The target was the RNA-binding protein KhpA from unclassified Candidatus Dependentiae.

Target sequence: MVEKLLEYLVKQLVTQPESVMVSSVEADGKCTIQVRVAQQDIARVIGSEGRILRSLRTMGGVSGALKNKEIVVEILK

Starting nanobody, numbered sequentially along the chain: QVQLVESGGRLVQTGGSLRLSCAASGDTSRIDAMGWFRQAPGKEREFVAAISERYGIRYYADSVAGRFTISRDNAKNTVALQMNSLKPEDTAIYYCAADLDAKDLDNADYWGQGTQVTVSS

All structures and binding outcomes here came from computed models and interface scores, not from experiments.

## Round 1: I57T

The CDR2 edit I57T was inferior to the starting design by the score. Binder I57 had rested against target E49 and I71, whereas the threonine variant could not be placed with confidence. A smaller, more polar side chain probably gave poorer cover to I71 and the aliphatic stem of E49. Isoleucine was kept.

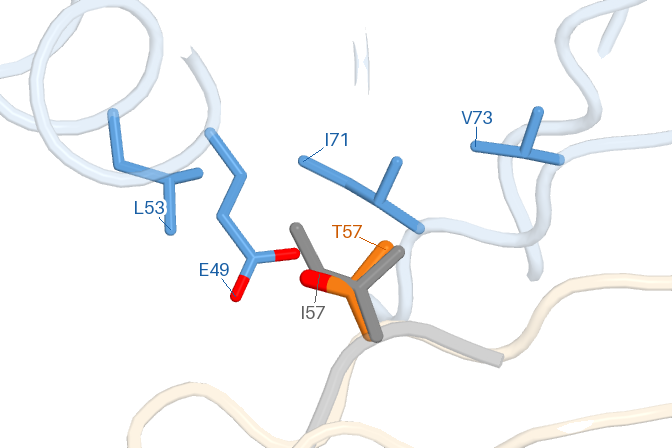
I57T near target E49, L53, I71 and V73, with the old side chain in gray, the new one in orange and target residues in blue. Dashes in these pictures mark polar contacts in a single prediction; the description keeps to bonds found in a majority of the models.

## Round 2: Y59Q

Y59Q, also in CDR2, was far inferior by the score and was dropped. The binder's tyrosine had lain against target I42, I46, E49 and V73 and formed a hydrogen bond to E49. The variant had no reliable pose. Glutamine can form hydrogen bonds, but presumably could not replace the broad ring on this largely hydrophobic patch.

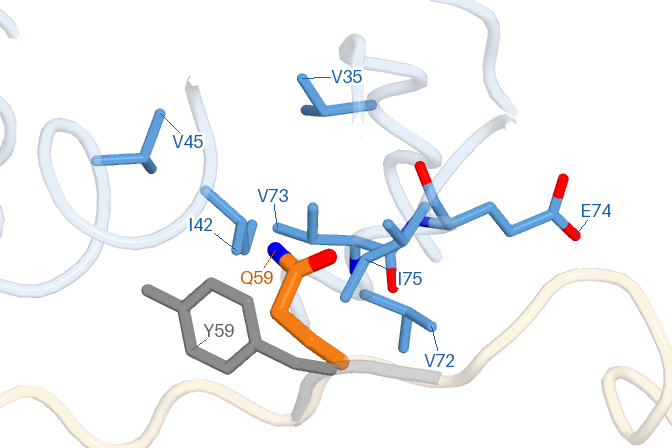
Y59Q laid onto the earlier design's pose, near target I42, V45, V73 and I75.

## Round 3: Y59M

With Y59M, the design was far inferior to the start by the score, and Y59 stayed. No dependable model of the complex emerged. Methionine is chemically suited to target I42, I46 and V73, but has neither a rigid ring nor a hydroxyl for E49, which suggested that hydrophobicity alone was insufficient.

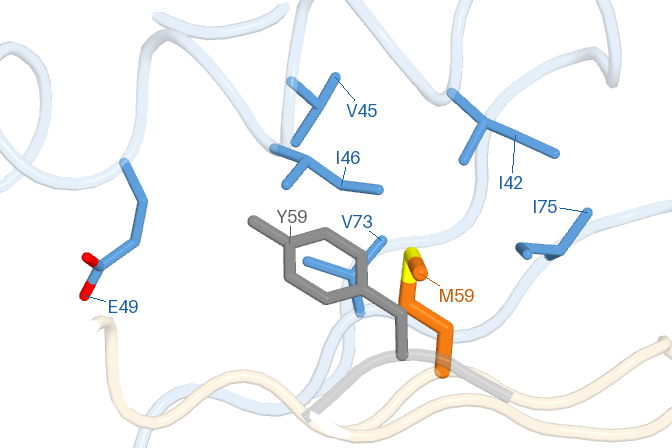
Y59M with target I42, I46, E49 and V73.

## Round 4: A102D

The CDR3 edit A102D was about level with the starting design by the score. Binder A102 had sat against target A43, which the aspartate only grazed. This small contact seemed to matter little, and the added charge found no partner. Alanine was retained.

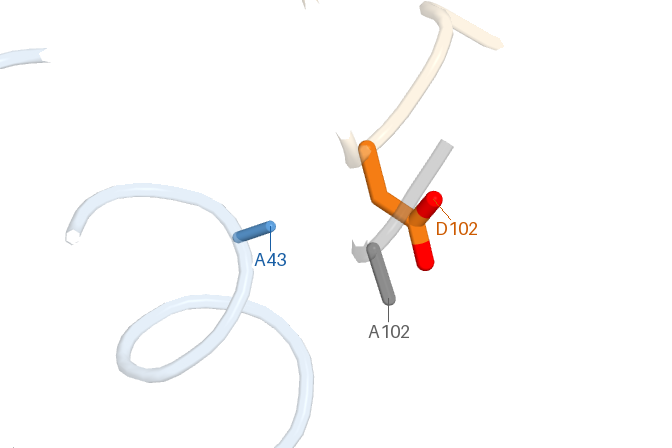
A102D beside target A43.

## Round 5: Y59I

By the score, Y59I was far inferior to the start. The tyrosine's contacts with target I42, I46, E49 and V73 gave way to an uncertain pose. Like methionine, branched isoleucine lacked both the flat ring and the hydroxyl, either of which may have been needed. The edit was discarded.

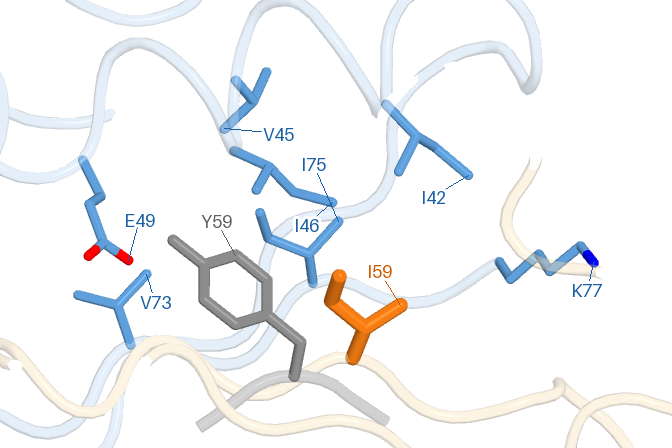
Y59I among target I42, V45, I46, E49, V73 and I75.

## Round 6: R58S

R58S in CDR2 proved far inferior by the score and was not kept. Binder R58 had made a salt bridge with target E70 and a backbone-to-backbone hydrogen bond with V73. The variant's placement was unreliable. Serine retains the same backbone groups, so loss of the long, positive side chain was the likelier cause.

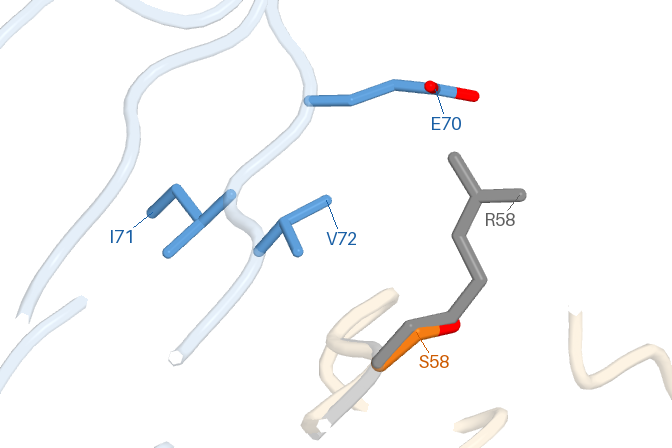
R58S superimposed on the earlier design's pose, beside target E70, I71 and V72.

## Round 7: Y59D

Y59D gave a design far inferior to the start by the score. It had no trustworthy pose, but aspartate in the tyrosine's place would have put a negative charge beside target E49 and among hydrophobic I42, I46 and V73. Since neutral replacements had also fared badly, losing the tyrosine was probably the main cost. Y59 remained.

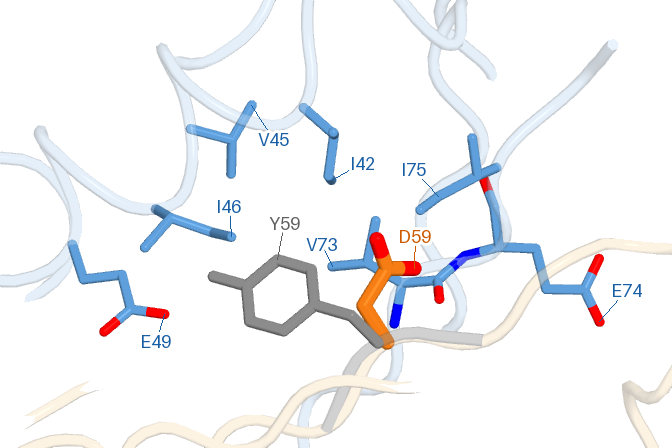
Y59D laid onto the earlier design's pose, with target I42, I46, E49 and V73.

## Round 8: R58F

The R58F variant was inferior by the score, so the starting design stood. Phenylalanine could not reproduce the arginine's salt bridge to target E70, and the complex was not confidently modelled. The drop was smaller than with serine, perhaps because a large side chain preserved part of the arginine's contribution.

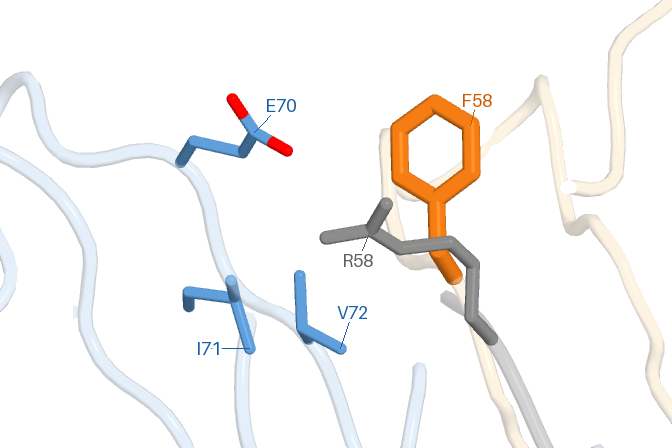
R58F next to target E70, I71 and V72.

## Round 9: S52G

S52G, in CDR2, was far inferior to the start by the score and was set aside. Binder S52 had formed a hydrogen bond with target E49, while the glycine variant found no well-defined position. Removing the hydroxyl probably cost that bond, and glycine may also have loosened the loop.

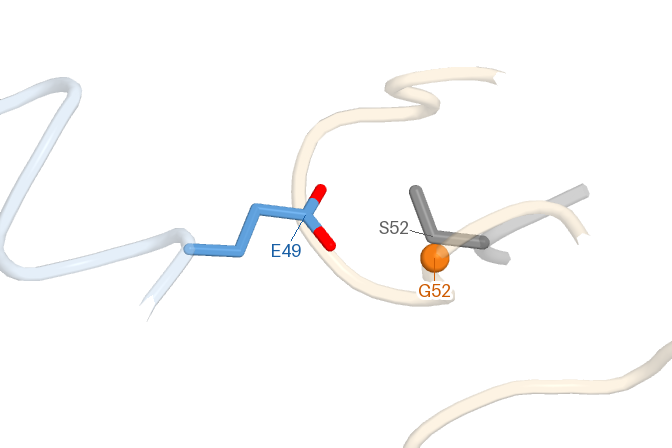
S52G beside target E49.

## Round 10: D106H

The CDR3 edit D106H left the design far inferior by the score. Binder D106 had made no consistent contact with the target, and the variant could not be reliably positioned, so the contacts did not explain the result. Aspartate was kept.

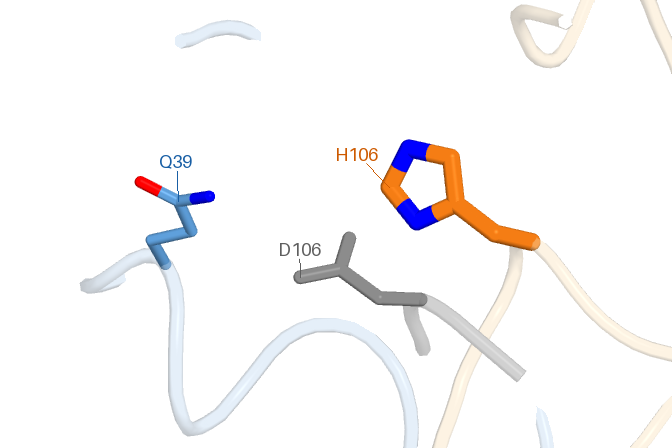
D106H with target Q39.

## Round 11: S52T

S52T was far superior to the starting design by the score. Binder T52 kept the hydrogen bond to target E49 and also pressed against that residue, plausibly through its extra methyl group. Elsewhere, binder D104 gained a backbone hydrogen bond to target Q39 and binder L105 reached target I46, while the salt bridge from binder framework E46 to target K77 disappeared. Taken with S52G, this suggested that the position needed a hydroxyl and benefited from a little more bulk. The S52T variant became the best design so far and the basis for further edits.

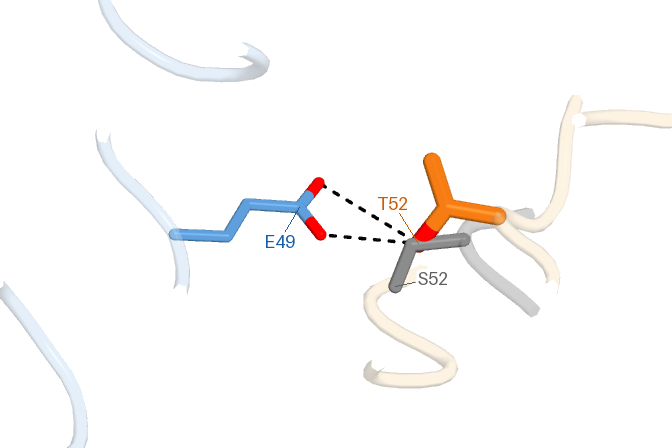
S52T beside target E49.

## Round 12: L105Y

Against the best design so far, L105Y in CDR3 was far inferior by the score. Binder L105 had nestled against I42 and I46 on the target's helical surface, whereas the variant's pose was uncertain. Tyrosine may have been too large or too polar for this aliphatic patch, and leucine stayed.

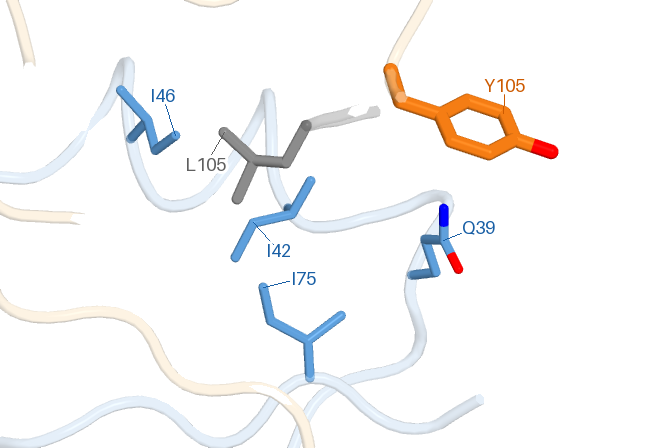
L105Y overlaid on the earlier design's pose, near target Q39, I42, I46 and I75.

## Round 13: I57Y

Adding I57Y made the best design so far markedly inferior by the score, and the edit was dropped. With T52 present, binder I57 had leaned on target E49 alone. The tyrosine variant yielded no confident model, possibly because its ring did not fit the space beside E49.

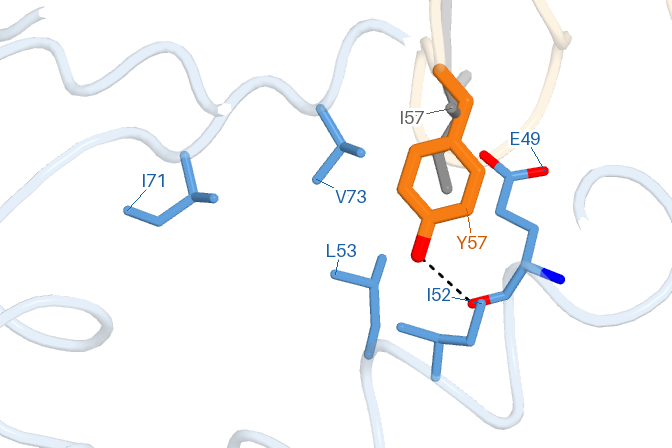
I57Y with target E49, I52, L53, I71 and V73.

## Round 14: K103R

K103R in CDR3 was far inferior to the best design so far by the score. Binder K103 had brushed target I42 and A43, while arginine brushed only A43, and the backbone hydrogen bond between binder D104 and target Q39 was lost. As the charge was unchanged, the broader guanidinium group may have displaced the loop, though these small contact changes hardly accounted for so large a drop. Lysine was retained.

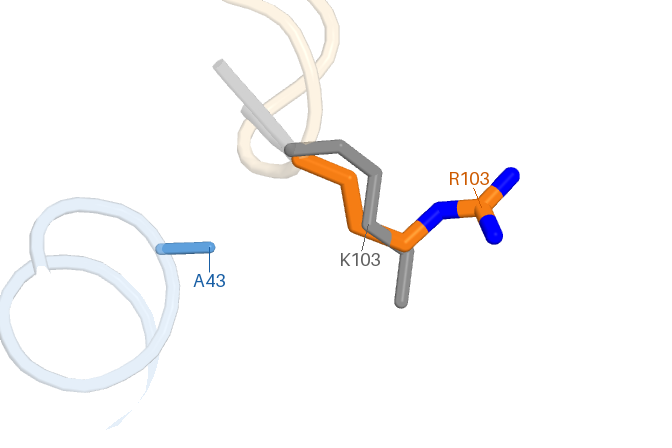
K103R near target A43.

## Round 15: I57V

By the score, I57V was far inferior to the best design so far and was not adopted. Valine kept the isoleucine's contact with target E49 and added one with V73, but binder D104 lost its backbone hydrogen bond to target Q39. The local contacts did not explain the decline. The shorter side chain may have altered how the binder sat, at the expense of CDR3.

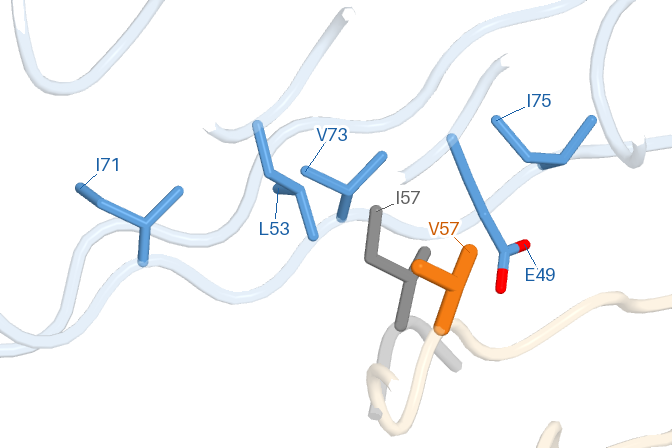
I57V among target E49, L53, I71, V73 and I75.

## Round 16: I57L

I57L was superior to the best design so far by the score and was carried forward. Where isoleucine had met only target E49, leucine also reached V73 and I75, although binder R58 lost its backbone hydrogen bond with V73. Leucine has the same volume but branches farther from the backbone, which probably let it span the target's helix and hydrophobic strand more effectively.

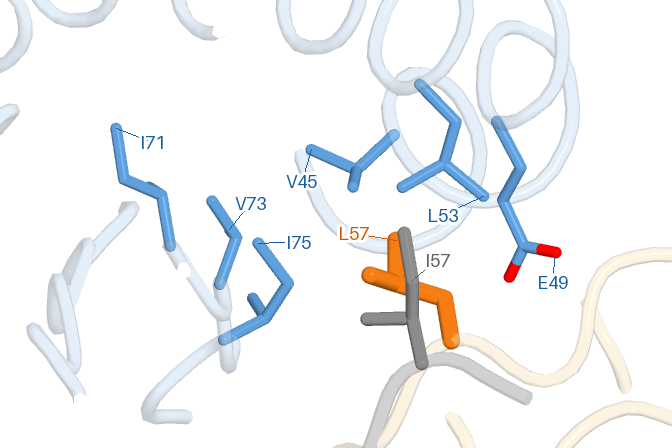
I57L among target V45, E49, L53, V73 and I75.

## Final design

The best design overall was S52T+I57L, which was far superior to the start by the score. Its interface was predicted with moderate confidence.

Final sequence: QVQLVESGGRLVQTGGSLRLSCAASGDTSRIDAMGWFRQAPGKEREFVAAITERYGLRYYADSVAGRFTISRDNAKNTVALQMNSLKPEDTAIYYCAADLDAKDLDNADYWGQGTQVTVSS

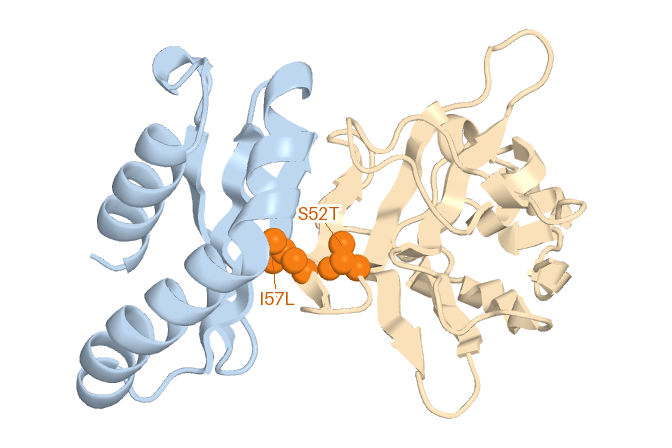
The final complex, with the target in pale blue, the binder in pale orange and the side chains changed by S52T+I57L as orange spheres.

## What the predictions favored

The predictions favored a CDR2 gathered around target E49 and the neighboring hydrophobic surface. Binder T52 and Y59 formed hydrogen bonds to E49, Y59 also covered target V45, I46 and I75, and the unedited binder Y55 lay over target E49, G50 and L53. Position 52 did best with a small, branched, hydroxyl-bearing side chain, 57 with leucine and 59 with tyrosine. Arginine was preferred at 58, although its initial salt bridge was absent from the final model.

Along the target's strand region, binder R58 and Y60 paired backbones with I75, and Y60 also with K77, while binder D62 formed a salt bridge with target R36. In CDR3, aliphatic L105 suited target I42 and I46. Binder K103 and D104 made backbone hydrogen bonds, and acidic D106 engaged target Q39 and K77 in the final model. Position 102 tolerated aspartate when tested.

The predictions disfavored glycine at binder position 52, shorter or aromatic side chains at 57, serine or phenylalanine at 58 and every non-aromatic replacement tried at 59. They also argued against arginine at 103, tyrosine at 105 and histidine at 106.